Student: The target is a C-type lectin domain-containing protein from Oryzias: MKPESKPCSIFVYHSFKGKRCPEGWMRFGSSCYSKSTGNRTWIDSRSFCQFVRSDLLVVNSKEEQEFVSTLNQNAESWIGLYVQWSSQKHEWKWVDGSPLTEPFWDEGISKDPYYNDAVFLSAQGKLTQQNKGFNRNWICEKQTKL

The starting antibody Fv is: VH: QVQLQESGPGLVKPSETLSLTCTVSGFSGKNNRVHWVRQAPGKGLEWLGVIYSLGEVMYNTPFTSRLTISVDTSKNQFSLKLSSVTAADTAVYYCARLEWSYLEHWGQGTLVTVSS VL: EIVLTQSPDFQSVTPKEKVTITCRASQSVEFGLHWYQQKPDQSPKLLIKHVSTSVSGIPSRFSGSGSGTDFTLTINSLEAEDAATYYCQQSYITPTTFGQGTKLEIK

Here is the predicted structure of the unmutated complex.
């Protein structure tokens, strides 16, 4: 099928049988993923993802982490985990508002984080903390459409 | 116990390169970040730059053309080089971990005098 | 870059009095503001982190407050050993910056 902008008369786009991703995006489970070819700061990377109606990657399972590590192709890519001031301390939060939880803690992430830090997926597939101002690849994620 | 110790020549001639080493001991984490800060006699603290765990460096803007910060991870040694020095570069130079956590530590500082 | 301006530059103080030192940022640093104490011929020592969070081993007479652009370090009952120079530092934006310092002397 041609991507999402194609109407179908028999073809009613909301009657498509399978979930779909935009052209050039990869599917895993109920999500679509896109890895950048360029490098930007974390803020600019997030803005790019939001511009294309997605957000930076949120890792919900170890299976997802394994998949995106393959997508990452040995790059260093910003993901949607950053430091927010909440409940009188700095805490790691995913861009969807959820907190960082046990299975995703990594030796590369401090439990007492810096104010301007975010997380990138390393070439080895590890979640690694760094200042938002460094330029890296990034990974966008959005839900598949029915 | 984490310790940081600065070392290098205490006297440097004008127009030459100031070269310092910071040796970090008692810390084995991969997230070792080292800041360099200096203080001219009778003056305040001036942040020079930081090297991050992957070898990336951020410099304070006035120093971007003269300052090089590097790391030899096999020796856990951090180096600072400041080229084309003048008397204005006379200061006590510190290396420090400025994590604002239980790991915050400063070296004792080393005075570097720039004089003919 | 963010400029931090401390006030006063110098203060002569009497033991047991309450002392306040202010730090004003040229733009918001949210909660990325820290306070250091430095005695002559010594390295700086962290007193207060993230505006108001206490640091282990620091006497409870030291406290911090404020948010955004205006911050205060308070010493509630000054002791003679508190004669030192005090610096604020912001970590909100790299390059991190220090205030110019406030020197406290005992009368």
């Amino acid at each position: 099928m041609k991507p999402e902008s194609k109407p179908c008369s028999i073809f009613v786009y909301h009657s498509f049988k399978g979930k779909r991703c935009p052209e050039g995006w990869m599917r895993f489970g109920s999500s679509c993923y896109s890895k950048s070819t360029g490098n930007r700061t974390w803020i600019d990377s997030r803005s790019f993802c939001q511009f294309v109606r997605s957000d930076l990657l949120v890792v919900n399972s170890k299976e997802e982490q394994e998949f995106v590590s393959t997508l990452n192709q040995n790059a260093e890519s910003w993901i949607g985990l950053y430091v927010q001031w909440s409940s009188q301390k700095h805490e790691w939060k995913w861009v969807d508002g959820s907190p960082l939880t046990e299975p995703f803690w990594d030796e590369g992430i401090s439990k007492d984080p810096y104010y301007n830090d975010a997380v990138f997926l390393s070439a080895q597939g590890k979640l690694t903390q760094q200042n938002k101002g460094f330029n890296r690849n990034w990974i966008c994620e959005k839900q598949t459409k029915l | 116990q984490v310790q940081l110790q600065e070392s290098g020549p205490g006297l440097v001639k004008p127009s030459e390169t100031l070269s310092l080493t910071c040796t970090v001991s008692g810390f084995s984490g991969k997230n070792n970040r080292v800041h360099w800060v200096r203080q001219a006699p009778g003056k305040g603290l001036e942040w020079l730059g930081v090297i991050y765990s992957l070898g990336e460096v951020m410099y304070n803007t006035p120093f971007t053309s003269r300052l090089t910060i590097s790391v030899d991870t096999s020796k856990n040694q951090f180096s600072l080089k400041l080229s084309s020095v003048t008397a204005a570069d006379t200061a006590v130079y510190y290396c420090a971990r400025l994590e604002w956590s239980y790991l915050e530590h400063w070296g004792q500082g080393t005075l570097v005098t720039v004089s003919s | 870059e963010i400029v931090l301006t401390q006030s006063p530059d110098f203060q002569s103080v009497t033991p047991k009095e309450k002392v306040t030192i202010t730090c004003r940022a040229s733009q918001s640093v949210e909660f990325g503001l820290h306070w250091y104490q430095q005695k002559p011929d010594q390295s700086p020592k962290l007193l207060i982190k993230h505006v108001s969070t206490s640091v282990s081993g620091i006497p409870s007479r030291f406290s911090g407050s404020g948010s955004g652009t205006d911050f205060t370090l308070t010493i509630n009952s000054l002791e003679a050993e508190d004669a030192a120079t005090y610096y604020c530092q912001q970590s909100y934006i790299t390059p991190t910056t220090f205030g110019q310092g406030t020197k406290l002397e005992i009368k």

Tutor: Every structure and effect discussed here comes from a computed prediction, not a measurement.

Student: Numbering each chain sequentially, the first candidate has heavy H35Y and Y102R. Is binding tightened or loosened?

Tutor: Loosened, by the look of the prediction. Heavy His35 originally grazes target Tyr114, and heavy Tyr102 grazes target Asp112. The candidate cannot be placed reliably on the target, and such faint contacts do not explain why.

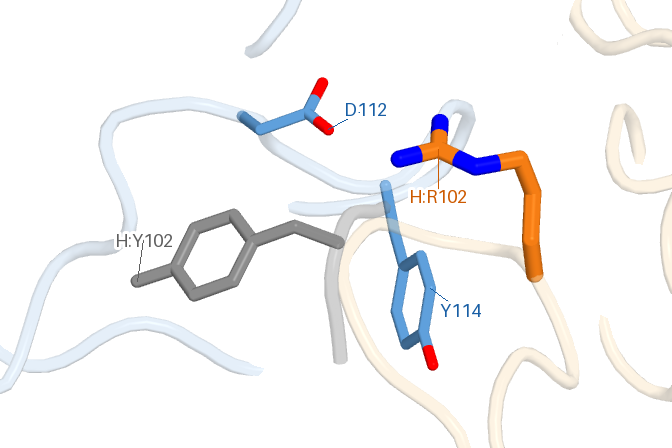
Heavy Y102R overlaid on the earlier design's pose near target Asp112 and Tyr114, with the old side chain gray, the new one orange and target residues blue. Dashes in these pictures mark polar contacts in a single prediction; the text counts only contacts that most of the models share.

Student: Is complex formation favored or disfavored by heavy Y52S and E99I with light F31W?

Tutor: Disfavored, as modelled. In the starting design, heavy Tyr52 rests against target Gln130, Asn131 and Phe134, heavy Glu99 against target Tyr114, and light Phe31 against target Trp85. No dependable complex emerges afterward. Serine probably cannot cover what the tyrosine ring does, though any of the mutations could contribute.

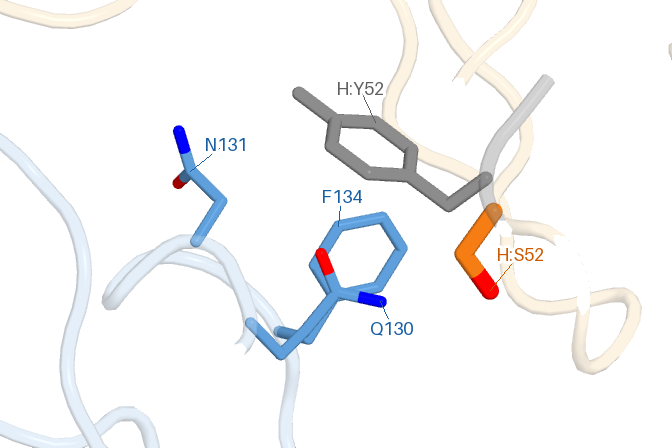
Heavy Y52S beside target Gln130, Asn131 and Phe134.

Student: Do heavy Y52D and E99Y improve affinity?

Tutor: No, predicted affinity drops, and the binding arrangement is uncertain. Aspartate replaces the ring next to target Phe134 with a short, charged group, which is costly to bury. That may be the trouble, but the tyrosine introduced near target Tyr114 is not tested alone.

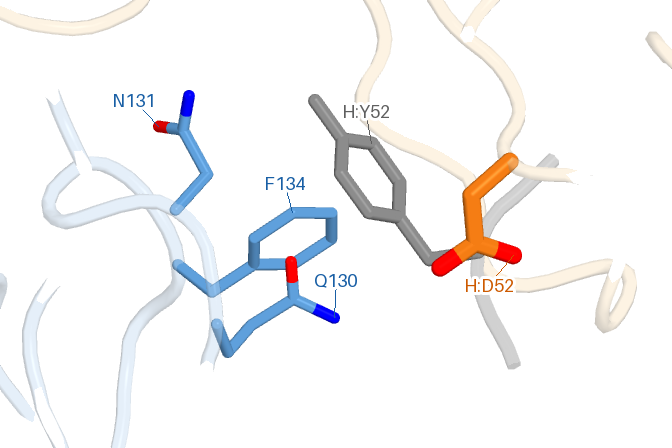
Heavy Y52D with target Gln130, Asn131 and Phe134.

Student: Are heavy E99Y and W100S likely to make the binder stickier?

Tutor: Yes, it is predicted to be stickier, and this becomes the best design so far. Both old side chains lean on target Tyr114. Now heavy Tyr99 only brushes target Asp112 and Tyr114, while heavy Ser100 hydrogen-bonds to target His90. A small polar residue may fit among these target loops better than bulky tryptophan, but the gain belongs to the pair.

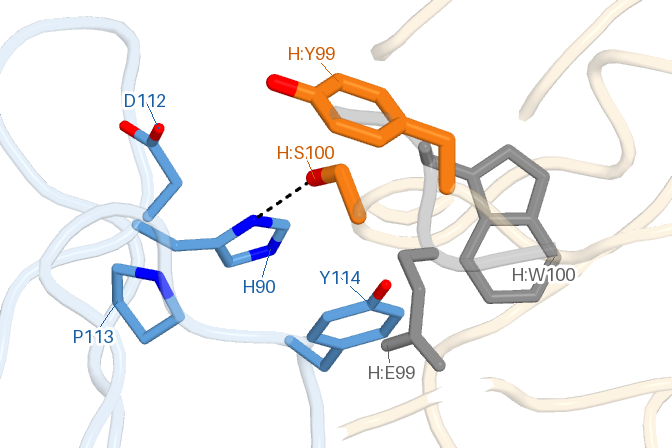
Heavy W100S and E99Y with target His90, Asp112, Pro113 and Tyr114.

Student: Which way does affinity move on adding heavy G29S with light G32A and S91G?

Tutor: Upward in the prediction, so all three are kept. Light Ala32 meets target Tyr115, where glycine has no lasting contact, while light Gly91 gives up serine's packing on that residue. Together they may seat its ring better. Heavy position 29 stays off the target.

Elsewhere, heavy Tyr99 settles against target Asp112 and light Thr53 hydrogen-bonds to target Gln88. Hydrogen bonds from heavy Asn31 to target Tyr114 and heavy Tyr52 to target Asn131 disappear.

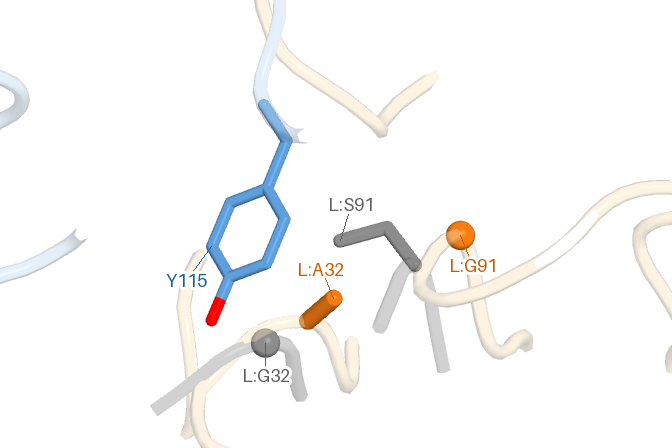
Light S91G and G32A around target Tyr115.

Student: Tell me whether heavy E56I with light Y92F binds better or worse than the best design so far.

Tutor: Far worse, as computed, with no trustworthy placement. Heavy Glu56 lies against target Phe134, hydrogen-bonds to target Gln130 and forms a salt bridge with target Arg136. Isoleucine can make neither polar link. Light Tyr92 contacts target Tyr115 and has a backbone hydrogen bond with target Asn116. Phenylalanine could plausibly preserve both, making the lost glutamate the likelier cause.

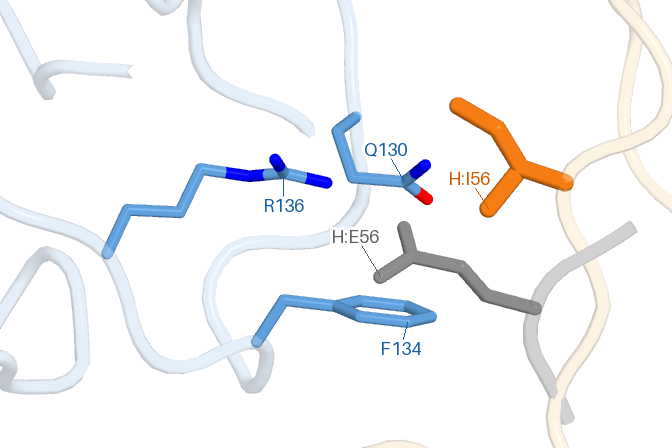
Heavy E56I with target Gln130, Phe134 and Arg136.

Student: With heavy Y52W and light T53M, is binding tightened or loosened?

Tutor: Loosened, the prediction suggests. Heavy Trp52 keeps tyrosine's packing partners and adds a hydrogen bond to target Gln130. However, light Met53 only rests against target Gln88, lacking threonine's hydrogen-bonding hydroxyl, and light Tyr92 loses its packing with target Tyr115. Those losses may outweigh the new bond.

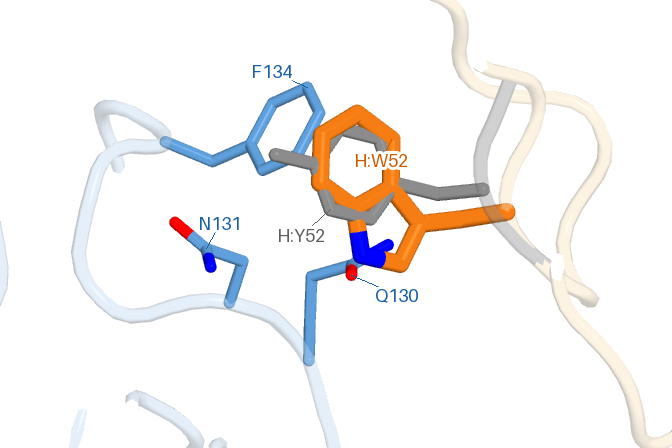
Heavy Y52W beside target Gln130, Asn131 and Phe134.

Student: Do heavy N31L and light A32L favor or disfavor complex formation?

Tutor: They are predicted to disfavor it strongly. Heavy position 31 skims target Tyr114 either way. Light Leu32 reaches target His90 as well as Tyr115, but target Tyr115 loses its hydrogen bonds with heavy Ser100, light Glu30 and light Phe31. Leucine probably crowds a space that suits alanine. Heavy Tyr52 regains its bond to target Asn131 without rescuing the candidate.

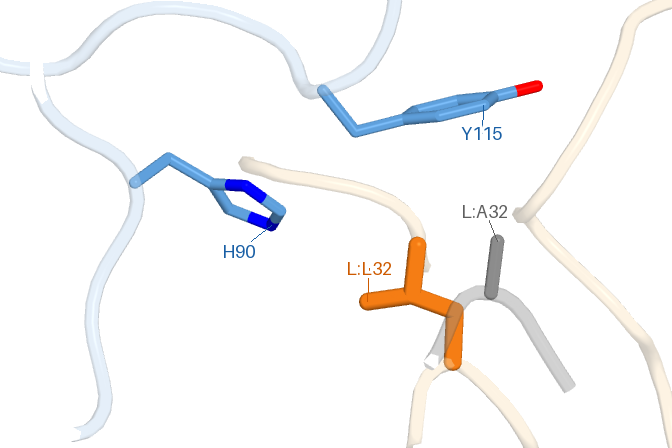
Light A32L with target His90 and Tyr115.

Student: Does affinity improve with light A32Y and H50M?

Tutor: No, computed affinity drops sharply. Light Tyr32 touches target Tyr115 and adds packing and a hydrogen bond with target His90. Light Met50 keeps histidine's contact with target Trp85 but not with Tyr115. The same hydrogen bonds to target Tyr115 vanish as with leucine, strengthening the inference that light position 32 must stay small.

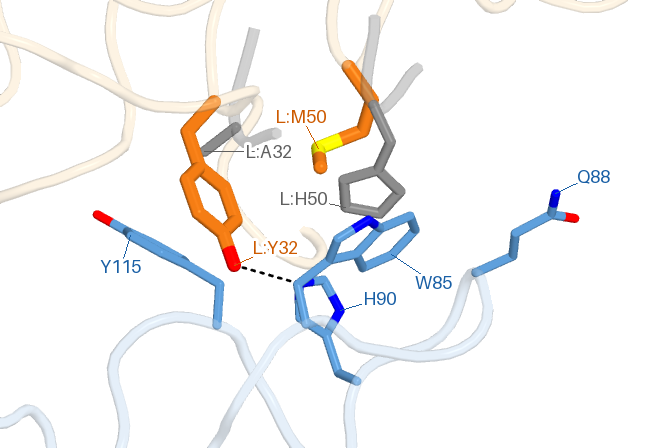
Light H50M and A32Y with target Trp85, Gln88, His90 and Tyr115.

Student: Are heavy L54Y and L98F with light T94S likely to make it stickier?

Tutor: No, it is expected to be less sticky. Heavy Tyr54 trades leucine's hydrophobic contact with target Phe120 for packing at target Thr128 and a hydrogen bond to the backbone of target Gly108, perhaps a poor exchange. Heavy position 98 still meets target Tyr114, and light position 94 still grazes target Asn131. Heavy Met58 also parts from target Gly133, and light Thr53 loses its bond to target Gln88.

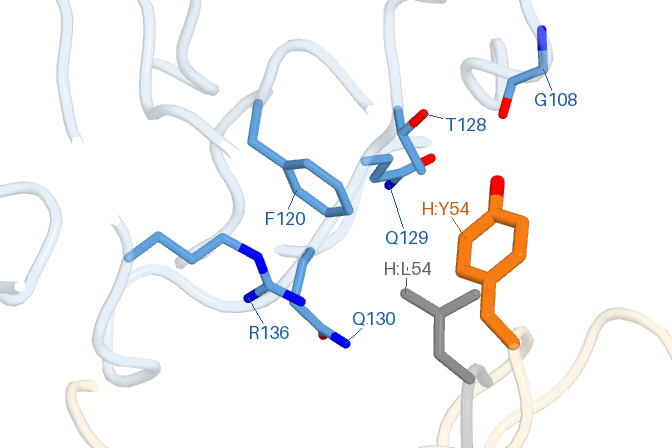
Heavy L54Y among target residues including Gly108, Phe120 and Thr128.

Student: Where does affinity go with heavy Y52P and Y99H plus light G91D?

Tutor: Downward, as modelled. Heavy Pro52 retains target Asn131 and Phe134 but loses Gln130, and heavy His99 gives up tyrosine's packing and hydrogen bond with target Asp112. Light Asp91, like glycine, hardly engages the target. New contacts form with target Asn131 and His90, but target Tyr115 loses backbone hydrogen bonds with heavy Ser100 and light Phe31, and packing with heavy Ser101. Its looser seating may again matter.

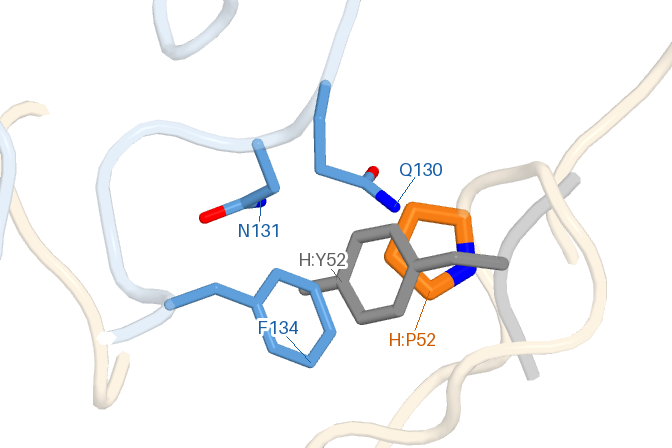
Heavy Y52P with target Gln130, Asn131 and Phe134.

Student: Is binding better or worse with heavy S100H plus light V29W and H50A?

Tutor: Much worse in the prediction, which settles on no reliable complex. Beforehand, heavy Ser100 hydrogen-bonds to target His90 and the Tyr115 backbone, light His50 lies against target Trp85 and Tyr115, and light Val29 skims that same tyrosine. Enlarging two of its neighbors while trimming another probably spoils the fit.

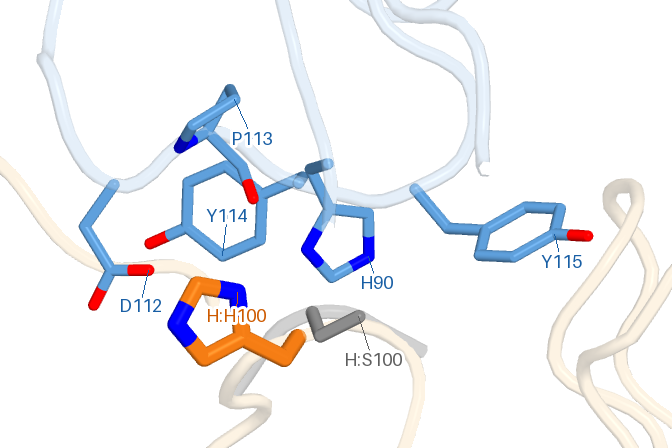
Heavy S100H overlaid on the earlier design's pose, with target His90, Asp112, Pro113, Tyr114 and Tyr115.

Student: Do heavy Y52D and M58K with light F31P tighten or loosen binding?

Tutor: They are predicted to loosen it greatly, leaving the new contacts uncertain. Heavy Tyr52 and Met58 both border target Phe134, and aspartate again removes the ring. Light Phe31 touches target Trp85 and has a backbone hydrogen bond with target Tyr115. Proline, which restricts the backbone and lacks an amide hydrogen, may disturb both.

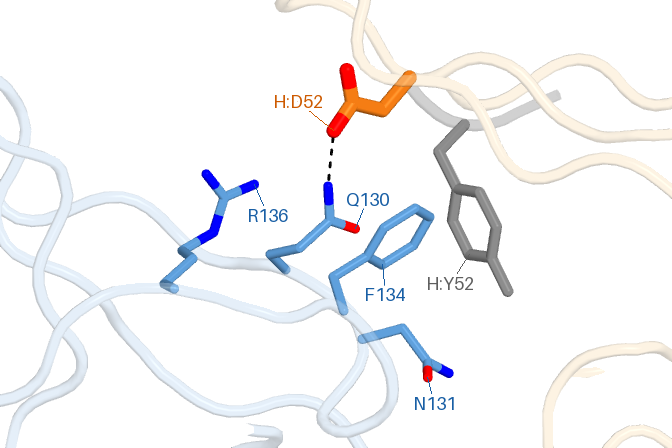
Heavy Y52D with target Gln130, Asn131, Phe134 and Arg136.

Student: Is complex formation favored or disfavored by heavy M58K with light I93G?

Tutor: Favored, as computed, making this the best design so far. Heavy Lys58 keeps methionine's contact with target Phe134, plausibly through its long hydrocarbon stem, but not with Gly133. Light Gly93 drops isoleucine's faint touch on target Asn116.

Light Phe31 gains target Ser87, while heavy Tyr99 lets go of target Asp112 and light Tyr92 stops packing against target Tyr115. These contacts do not readily explain the gain. The result does suggest that lysine is not the previous candidate's main problem.

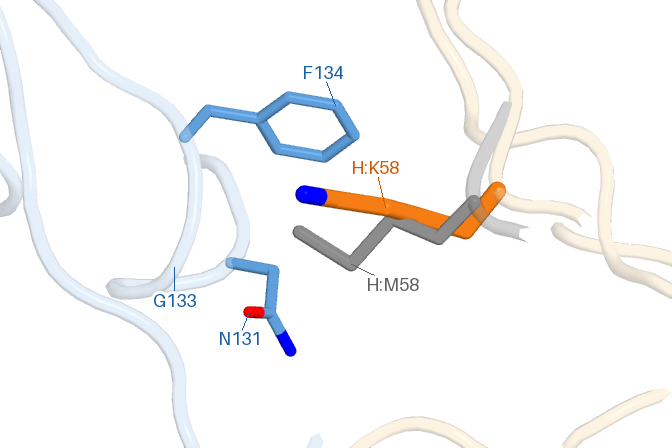
Heavy M58K beside target Asn131, Gly133 and Phe134.

Student: Do heavy S100K and light F31A improve affinity?

Tutor: No, predicted affinity falls steeply. Heavy Ser100 sits against target Trp85 and bonds backbone to backbone with target Tyr115, whereas lysine merely skirts target Asp112 through Tyr115. Light Ala31 touches target Trp85 but lacks phenylalanine's contacts with target Ser86, Ser87 and Tyr115. The heavy Tyr99 and light Tyr92 contacts return, while heavy Arg33 loses a hydrogen bond to target Gln130. The backbone links to target Tyr115 again look important.

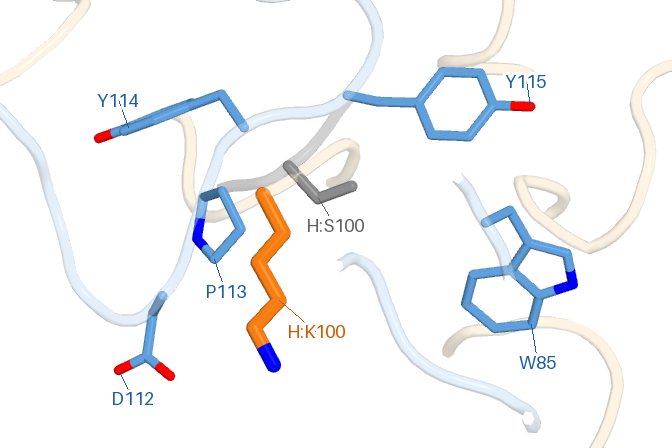
Heavy S100K with target Trp85, Asp112, Pro113, Tyr114 and Tyr115.

Student: Is heavy R33V with light E30M and F31W likely to make it stickier?

Tutor: No, it is modelled as far less sticky, with no convincing placement. Heavy Arg33 leans on target Tyr114, forms a salt bridge with target Asp117 and hydrogen-bonds to target Gln130, while light Glu30 hydrogen-bonds to target Tyr115. Hydrophobic replacements would probably forfeit those polar links, and tryptophan may crowd target Ser86 and Ser87.

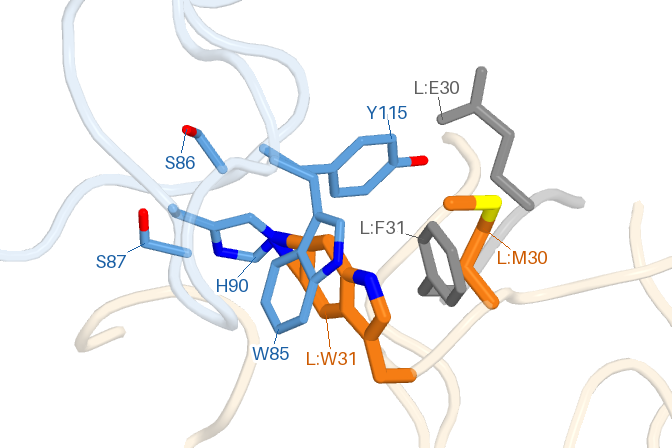
Light F31W and E30M with target Trp85, Ser86, Ser87, His90 and Tyr115.

Student: Which direction does affinity move with heavy L98I and light T53V?

Tutor: Downward, by prediction. Heavy position 98 rests against target Tyr114 before and after, and light position 53 only grazes target Gln88 in both. The contacts do not account for the drop.

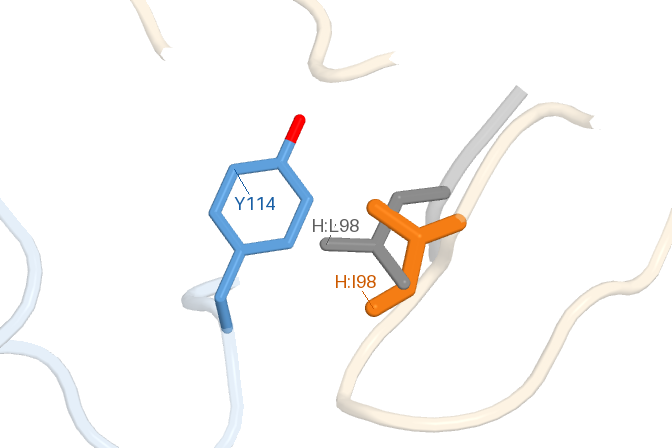
Heavy L98I beside target Tyr114.

Student: Which design is best overall?

Tutor: The one carrying heavy G29S, M58K, E99Y and W100S with light G32A, S91G and I93G. Its interface is confidently modelled, and it is predicted to bind far better than the start: VH: QVQLQESGPGLVKPSETLSLTCTVSGFSSKNNRVHWVRQAPGKGLEWLGVIYSLGEVKYNTPFTSRLTISVDTSKNQFSLKLSSVTAADTAVYYCARLYSSYLEHWGQGTLVTVSS VL: EIVLTQSPDFQSVTPKEKVTITCRASQSVEFALHWYQQKPDQSPKLLIKHVSTSVSGIPSRFSGSGSGTDFTLTINSLEAEDAATYYCQQGYGTPTTFGQGTKLEIK

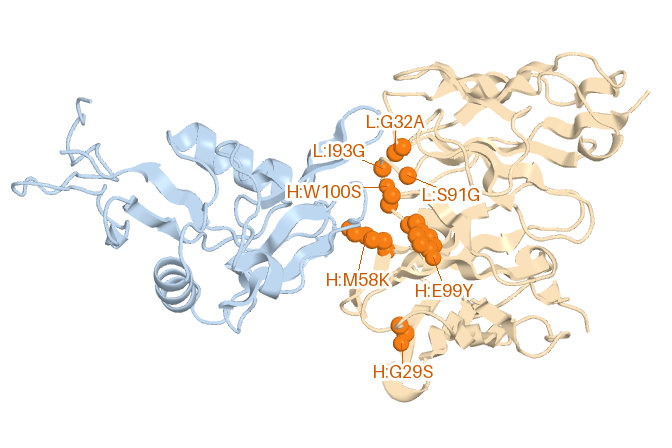
The whole final complex, with the target pale blue, the binder pale orange and side chains that differ from the start as orange spheres.

Student: What does this target want from a binder?

Tutor: The predictions favor a close fit around target Tyr115. That means small residues at heavy 100 and light 32 and 91, packing from heavy Ser101 and light His50, and hydrogen bonds with light Glu30, light Phe31 and heavy Ser100. Nearby, heavy Leu98 supports target Tyr114, and light Tyr92 bonds to target Asn116.

They also favor paired charges, heavy Arg33 with target Asp117 and heavy Glu56 with target Arg136. Around target Phe134 they prefer tyrosine at heavy 52 and a long side chain such as lysine at heavy 58, with hydrophobic heavy Leu54 against target Phe120.

Because the mutations come in groups, each preference is an inference. With that limit, the predictions argue against replacing heavy Tyr52, removing the salt bridges, or adding bulk at light 32 or heavy 100 at the expense of the hydrogen bonds to target Tyr115.